Biochemist: The target is the putative host cell surface-exposed lipoprotein Ltp-like HTH region domain-containing protein from Microlunatus sp. Gsoil 973.

Its sequence, possibly a single domain, is: MGGMSKKGLIDQLSSPYGEGFDRADAKFAVNHITVNWNHQAALSAESYLEMGGMSESALIDQLHSPYGEQFTLKQARYGAHYAYTHH

The starting nanobody, numbered sequentially like the target, is: QVQLQESGGGLVQAGGSLRLSCAASGSISSFYRMGWYRQAPGKQRELVAHSFIGGLPVYADSVKGRFTISRDNAKNTVYLQMNSLKPEDTAVYYCNAERGGIAFPEGDYWGQGTQVTVSS

Folding the sequences together gives this model.
């Protein structure tokens, strides 16, 4: 399936419709785990490409969007480029 | 243990509409990502739409403008409103939900599927 960004995981853990943790606690926990966030961005990018019709720049925007995947811009660029060159 | 149950499939004439529902059972709160996939006979399964906690939905190009995903987080339920249906939308539609494998390693949950058949 797709990946998950750091901010997306914090949001899930701290959302009242998710796990409901205090946001500071969620942020602390997520900042202290080892995750390859570039790889997570690549997984998400590959999922979007399976739906078709996205340019590399549109894919970067979706991965970076604060209302979408919420990857950092560096991670979004990495993931989109990887997906386009390894699809 | 989480179970997903799709409903709302059926036979419809081209140009018609259907509304699919996918409800999560069990004690799990809202999922990070819920979505719909479909698989037509002899074809690979394809992603139709995603819904994120607090985010905007994403759609496959083939369904943009015709399908709308929505989510009721309090009920752990996602809906797919399918308008202007075409024969090529004929498929088994599967619900998928993910709690994020990073924090919750049990992975994805899948429904059993609901058949949508669009006649010309």
């Amino acid at each position: 399936m797709g990946g998950m960004s750091k901010k997306g995981l914090i949001d899930q853990l701290s959302s009242p419709y998710g796990e409901g943790f205090d946001r500071a606690d969620a942020k602390f926990a997520v900042n202290h785990i080892t995750v390859n966030w570039n790889h997570q961005a690549a997984l998400s990018a590959e999922s979007y490409l399976e739906m078709g019709g996205m340019s590399e720049s549109a894919l970067i925007d979706q991965l970076h969007s604060p209302y979408g995947e919420q990857f950092t811009l560096k991670q979004a660029r990495y993931g989109a480029h990887y997906a386009y060159t390894h699809h | 243990q989480v179970q997903l149950q799709e409903s709302g499939g059926g036979l419809v004439q081209a140009g018609g509409s259907l509304r699919l529902s996918c409800a999560a059972s069990g004690s799990i709160s809202s999922f990070y990502r819920m979505g719909w996939y479909r698989q037509a006979p002899g074809k690979q399964r394809e992603l139709v739409a995603h819904s994120f906690i607090g985010g905007l939905p994403v759609y496959a190009d083939s369904v943009k403008g015709r399908f709308t995903i929505s989510r009721d987080n309090a009920k752990n339920t996602v809906y797919l409103q399918m308008n202007s249906l075409k024969p090529e939308d004929t498929a088994v539609y599967y619900c998928n939900a993910e709690r994020g494998g990073i924090a919750f390693p049990e992975g994805d949950y899948w429904g059993q599927g609901t058949q949508v058949t669009v006649s010309s």

Structural biologist: All the structures and outcomes here are computed, and none has been checked by experiment.

Biochemist: What happens with R99I, in the binder's CDR3 loop?

Structural biologist: Predicted binding is weaker. A long, positive side chain becomes a branched hydrocarbon with no hydrogen-bonding groups. Neither version settles reliably on the target, so contacts cannot explain the drop. The starting design remains the running best.

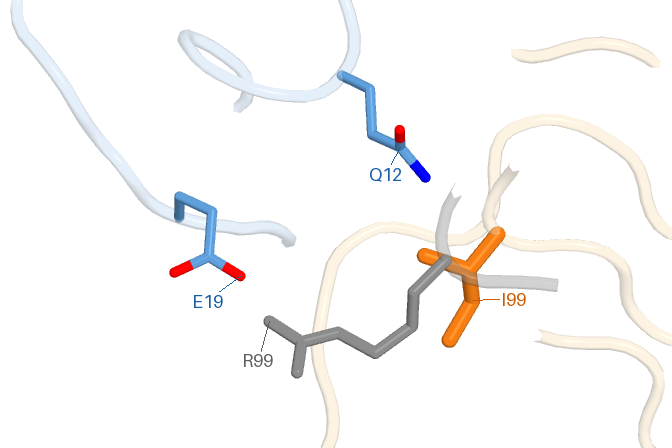
R99I beside target Gln12 and Glu19, with the old side chain gray, the new one orange and target residues blue. Each close-up shows one of several predicted models, with close polar atoms joined by dashes; a bond that most other predictions lack is treated as absent in the text.

Biochemist: How about L56P, in CDR2?

Structural biologist: Predicted binding is about the same. Proline restricts the backbone and removes its amide hydrogen, but the binder's placement is uncertain before and after. Leu56 stays.

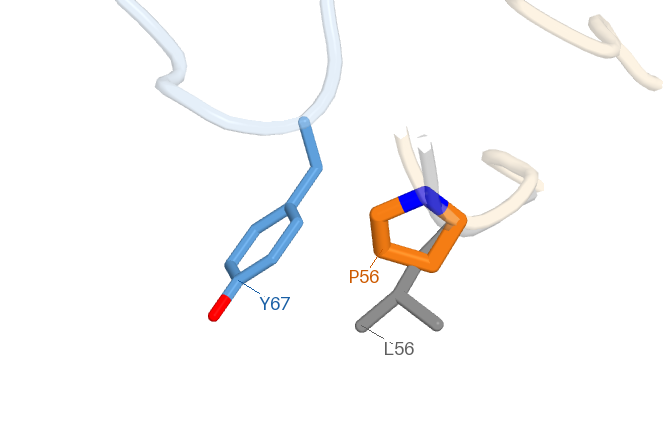
L56P near target Tyr67, with the old binder overlaid on the new pose.

Biochemist: And V58A, in the same loop?

Structural biologist: It makes no real difference to predicted binding. Trimming valine to a methyl group leaves the binder without a dependable position, so Val58 stays.

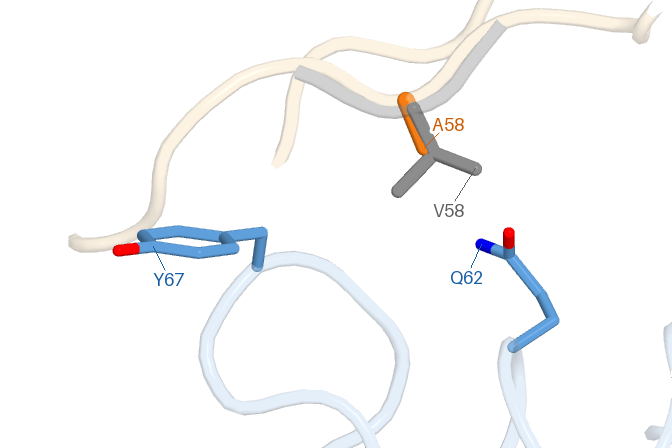
V58A near target Gln62 and Tyr67, with the old binder overlaid on the new pose.

Biochemist: What does F104Y do in CDR3?

Structural biologist: Predicted binding holds level. The aromatic ring gains a hydroxyl, but the complex is still too uncertain to assign it a partner. We keep Phe104.

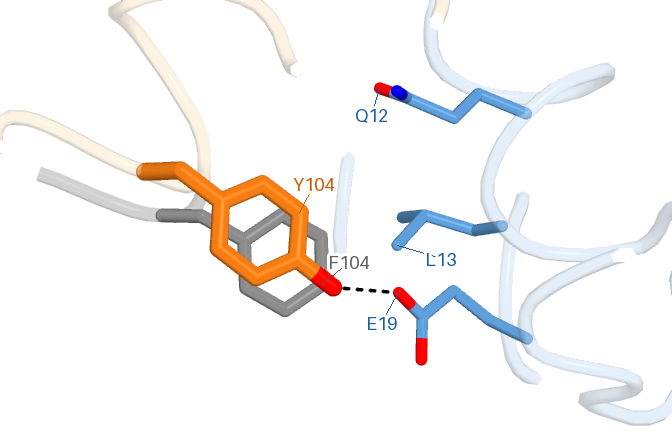
F104Y with target Gln12, Leu13 and Glu19.

Biochemist: Suppose we combine F52W in CDR2 with A103H in CDR3?

Structural biologist: The pair weakens predicted binding. One change enlarges an aromatic ring system, and the other replaces a methyl group with a polar ring. There are no trustworthy contacts to compare, and neither change can be blamed alone. Both are dropped.

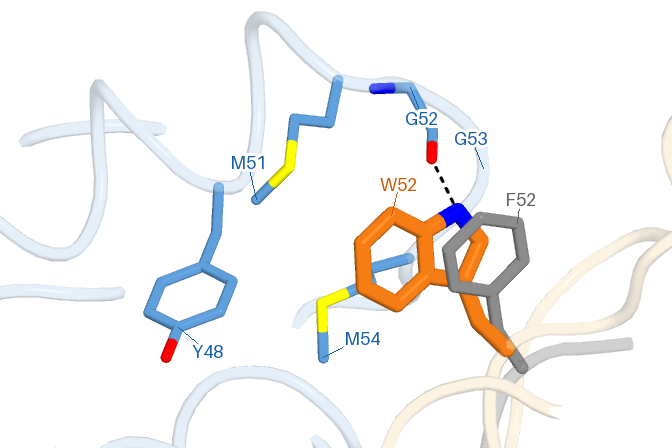
F52W near target Tyr48, Met51 and Met54, with the old binder overlaid on the new pose.

Biochemist: What about L56S?

Structural biologist: The mutant is predicted to bind much as the starting design does. A small polar side chain leaves the docking as unresolved as leucine does, and the running best stands.

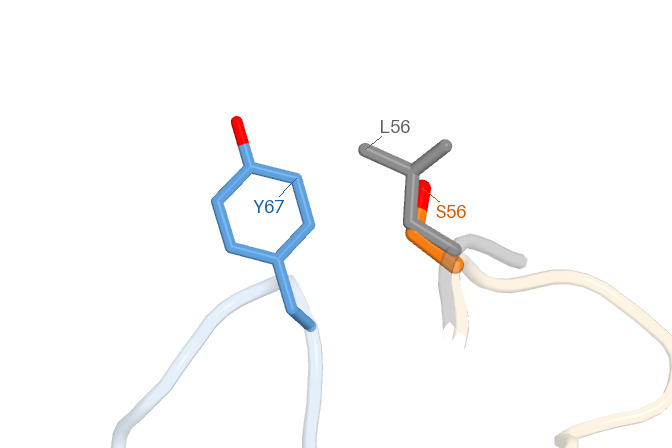
L56S near target Tyr67, with the old binder overlaid on the new pose.

Biochemist: How does F104H fare?

Structural biologist: Its predicted binding is weaker. Histidine is smaller and more polar than phenylalanine or tyrosine, so this position may prefer a larger, greasier ring. That is tentative, since the binder still has no clear placement. Phe104 remains.

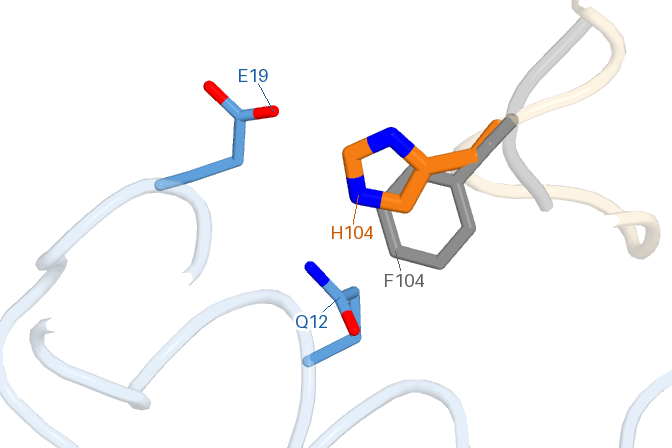
F104H near target Gln12 and Glu19, with the old binder overlaid on the new pose.

Biochemist: What comes of E98Y and A103F together, both in CDR3?

Structural biologist: Predicted binding is stronger, and a well-defined complex appears where there was none. The binder's Tyr98 lies against target Met1 and Gly2 and hydrogen-bonds to the backbone of Gly3. Its Phe103 nestles among target Leu9, Leu13, Ala29 and Ile33.

Those helix and loop residues form a hydrophobic patch that plausibly suits a large nonpolar ring, while glycines leave backbone accessible to a neighbor like tyrosine. The changes arrive together, so neither gets sole credit. Both enter the running best.

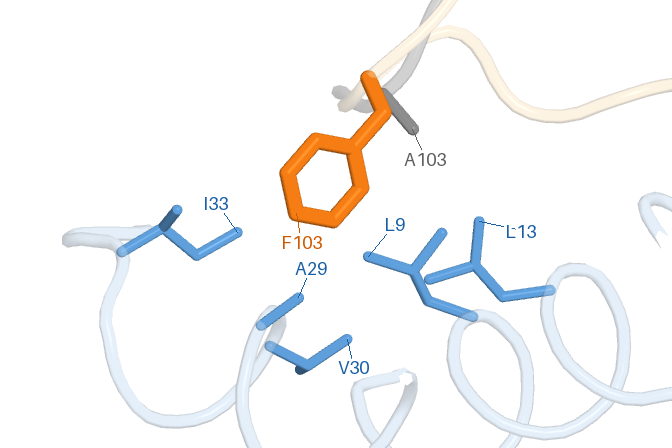
A103F with target Leu9, Leu13, Ala29, Val30 and Ile33.

Biochemist: On that background, what does E106G do in CDR3?

Structural biologist: Predicted binding hardly moves. The binder's Glu106 only grazes target Met1, Gly2 and Gly3, and glycine makes no lasting contact. Elsewhere, binder Tyr98 picks up target Met4 and binder Phe104 picks up target Phe21, without a net benefit. Glu106 stays, though it seems to contribute little.

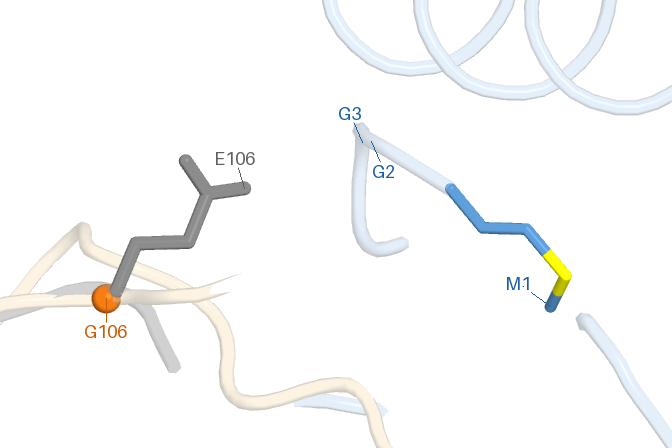
E106G with target Met1, Gly2 and Gly3.

Biochemist: And Y98G?

Structural biologist: Predicted binding is far weaker. Without the tyrosine that rests on target Met1 and Gly2 and bonds to the Gly3 backbone, the whole complex becomes uncertain again, even with the binder's Phe103 present. Tyr98 probably serves as an anchor, although glycine may also loosen the loop. We keep the tyrosine.

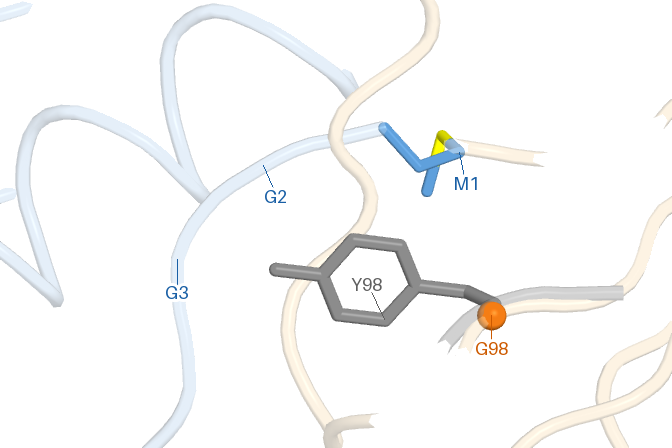
Y98G near target Met1, Gly2 and Gly3, with the mutant overlaid on the earlier design's pose.

Biochemist: Back in CDR2, what about L56T?

Structural biologist: Predicted binding is essentially unchanged. Like leucine, threonine leans on target Tyr67 and shares a backbone-to-backbone hydrogen bond with it, which may be why the swap is tolerated. Binder Ser29 gains a hydrogen bond to target Glu19, while binder His50 and Asp108 lose theirs to target Tyr48 and the Met1 backbone, respectively. Leu56 stays.

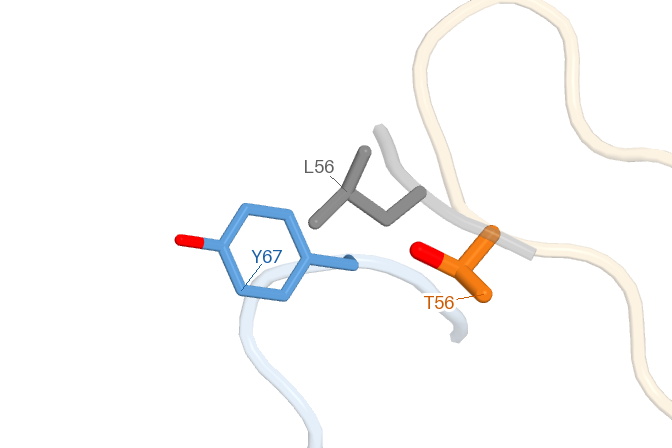
L56T with target Tyr67.

Biochemist: What does E106D give?

Structural biologist: No appreciable shift in predicted binding. Aspartate keeps the charge on a shorter arm and gives up glutamate's faint touch on the target's first residues. The binder's framework Trp110 also loses contact with target Met51. As with glycine, position 106 looks permissive, and the running best stands.

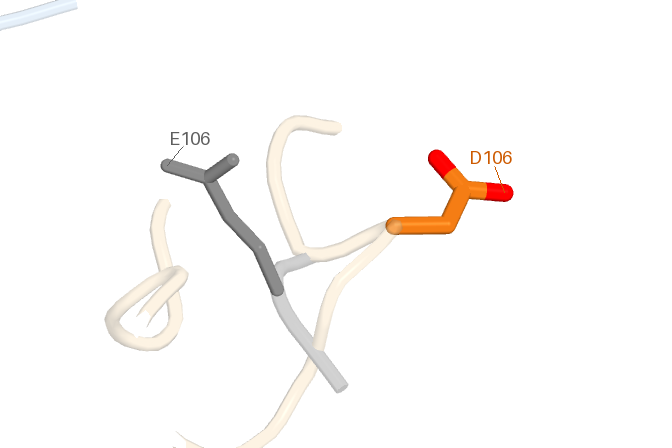
E106D, with the old binder overlaid on the new pose and no target residue near enough to draw.

Biochemist: How do I53L in CDR2 and R99K in CDR3 do as a pair?

Structural biologist: Together they leave predicted binding about where it is. The binder's Ile53 touches target Asp11 and Ser15, whereas leucine keeps only Ser15. Its Arg99 forms a salt bridge with target Glu19, whereas lysine merely brushes Gln12 and Glu19.

In CDR1, binder Ser29 gains contact with target Gly18 and a hydrogen bond to Glu19, and binder Ser30 bonds backbone to backbone with target Tyr17. Those gains may offset the losses, or the salt bridge may be worth little. Neither change is kept.

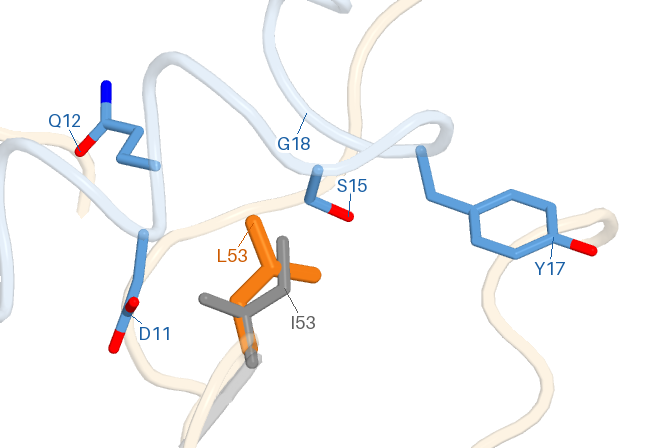
I53L with target Asp11, Gln12, Ser15, Tyr17 and Gly18.

Biochemist: What happens with V58Y in CDR2?

Structural biologist: This mutant has stronger predicted binding. The binder's Val58 reaches only target Gln62, while tyrosine spans Gln62 and Tyr67. A broad ring plausibly covers more of this helix-and-loop surface.

Binder Arg33, Tyr37 and Tyr98 all lose contact with target Met1. The Ser29 and Ser30 contacts of the previous mutant also appear, but they brought no net gain there, so the added reach is the likelier explanation. Tyr58 joins the running best.

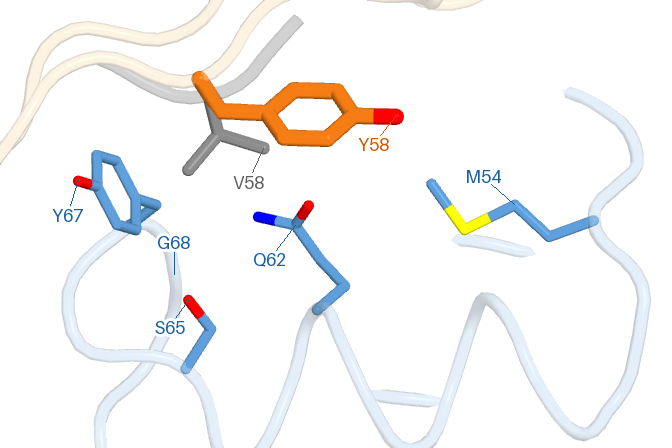
V58Y with target Met54, Gln62, Ser65, Tyr67 and Gly68.

Biochemist: And L56I on top of that?

Structural biologist: It weakens predicted binding. In the running best, binder Leu56 rests against target Tyr67 and makes a backbone-to-backbone hydrogen bond with Pro66. Isoleucine keeps the Tyr67 contact but loses the bond. Binder Ser29 also loses its bond to target Glu19, though binder Ile53 gains contact with target Tyr17.

The lost hydrogen bonds may account for the drop. Branching near the backbone is not a sufficient explanation, since threonine branches there too and is tolerated in the earlier background. Leu56 stays.

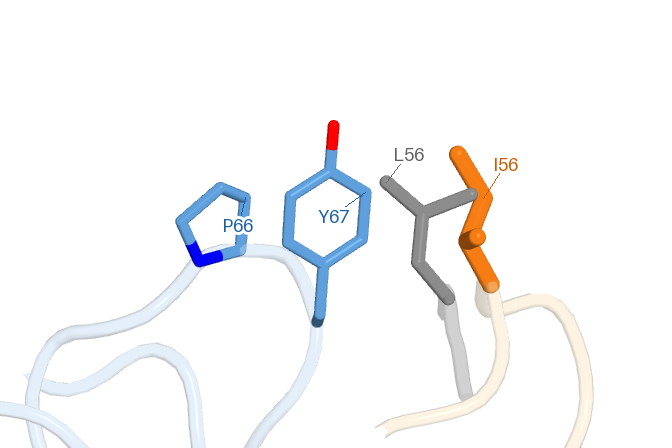
L56I with target Pro66 and Tyr67.

Biochemist: What about P105E, in CDR3?

Structural biologist: Predicted binding is far stronger, yet neither proline nor glutamate holds a persistent contact with the target. Elsewhere, binder Ser30 gains a hydrogen bond to target Gln12, framework Gln44 meets target Gly52, and binder Ile53 meets target Tyr17. The binder's Ser29 and Ser30 lose their links to target Tyr17, Gly18 and Glu19.

These shifts do not clearly explain so large a gain. Removing proline's constraint may let CDR3 seat its neighboring rings better, or the added charge may matter. Glu105 is carried into the running best.

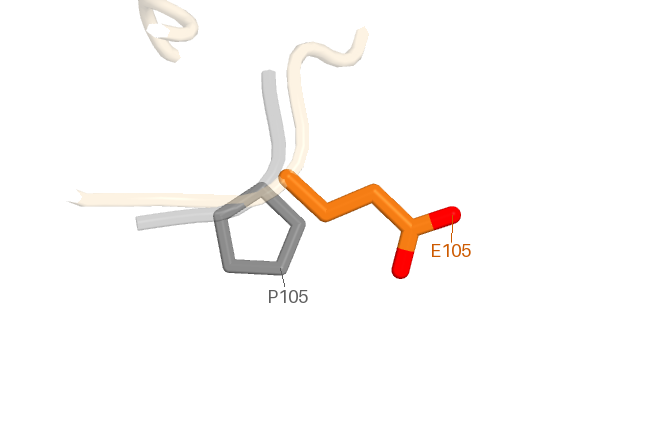
P105E, with no target residue near enough to draw.

Biochemist: How does R99Q fare?

Structural biologist: Predicted binding becomes stronger. The binder trades Arg99's salt bridge with target Glu19 for a hydrogen bond from Gln99 to target Gln12. Binder Tyr32 now lies against that same Gln12, although its backbone and Ser30 lose their hydrogen bonds to it, and binder Ile53 leaves target Ser15.

A neutral amide may suit this spot because it can hydrogen-bond without bringing a charge into the interface. Isoleucine's poorer showing in the starting design is consistent with a preference for polarity. Gln99 goes into the running best.

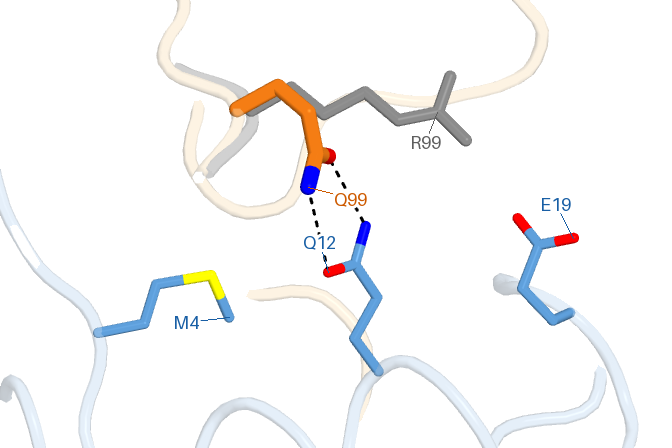
R99Q with target Met4, Gln12 and Glu19.

Biochemist: What does F104Y do in this setting?

Structural biologist: Predicted binding again stays level. Either ring on the binder sits against target Gln12, Leu13 and Glu19, and tyrosine adds a hydrogen bond to Glu19. That bond may only repay the cost of taking water away from the polar groups. Phe104 stays.

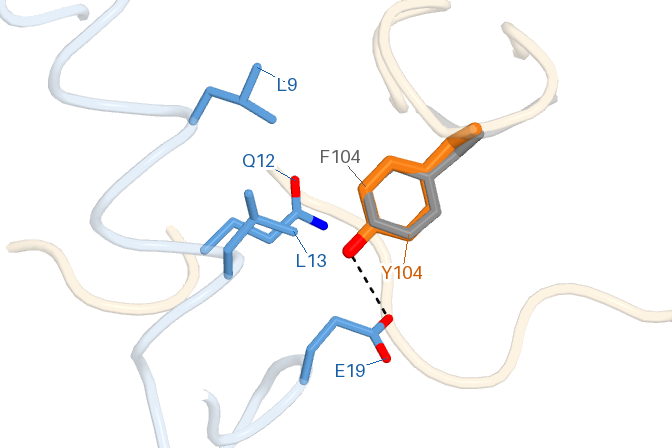
F104Y with target Leu9, Gln12, Leu13 and Glu19.

Biochemist: Which design comes out best overall?

Structural biologist: The one carrying V58Y, E98Y, R99Q, A103F and P105E. Its predicted binding is far stronger than the starting design's, and its interface is modelled with confidence.

Its sequence is: QVQLQESGGGLVQAGGSLRLSCAASGSISSFYRMGWYRQAPGKQRELVAHSFIGGLPYYADSVKGRFTISRDNAKNTVYLQMNSLKPEDTAVYYCNAYQGGIFFEEGDYWGQGTQVTVSS

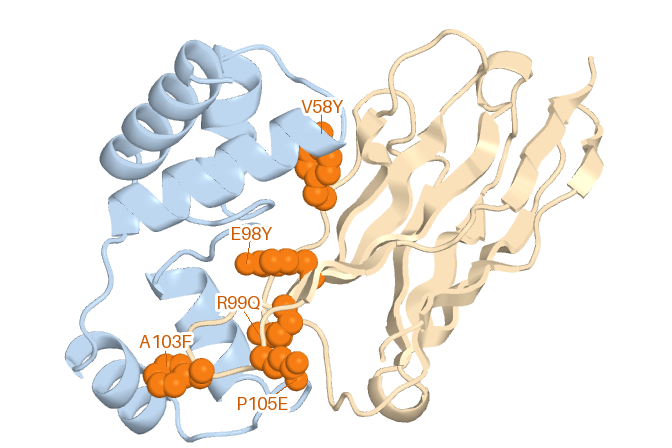
The whole final complex, with the target pale blue, the binder pale orange and side chains that differ from the start as orange spheres.

Biochemist: So what does this target want from a binder?

Structural biologist: The predictions favor a CDR3 rich in hydrophobic and aromatic side chains. The binder's Phe103 covers target Leu9, Leu13, Ala29 and Ile33, and its Ile102 adjoins target Leu9, Val35 and Trp37. Position 104 takes phenylalanine or tyrosine. Tyrosine at 98 bonds to the backbone of target Gly2 and Gly3, and a neutral amide at 99 pairs with target Gln12. Glutamate is favored over proline at 105, apparently indirectly, while 106 is tolerant.

In CDR2, the predictions favor leucine at 56 against target Tyr67 and tyrosine at 58, which in the final complex retains only its contact with target Gln62. Binder Tyr32 and Arg33 engage target Glu69 through a hydrogen bond and a salt bridge, respectively, and framework Tyr37, Arg45 and Trp110 gather around target Met51, though no mutant probes those positions.

Above all, the predictions argue against stripping away the Tyr98 side chain. They also disfavor isoleucine at 56 and, on less certain structures, isoleucine at 99, histidine at 104 and the pairing of F52W with A103H. An extra hydrogen bond or a salt bridge does not by itself promise stronger predicted binding.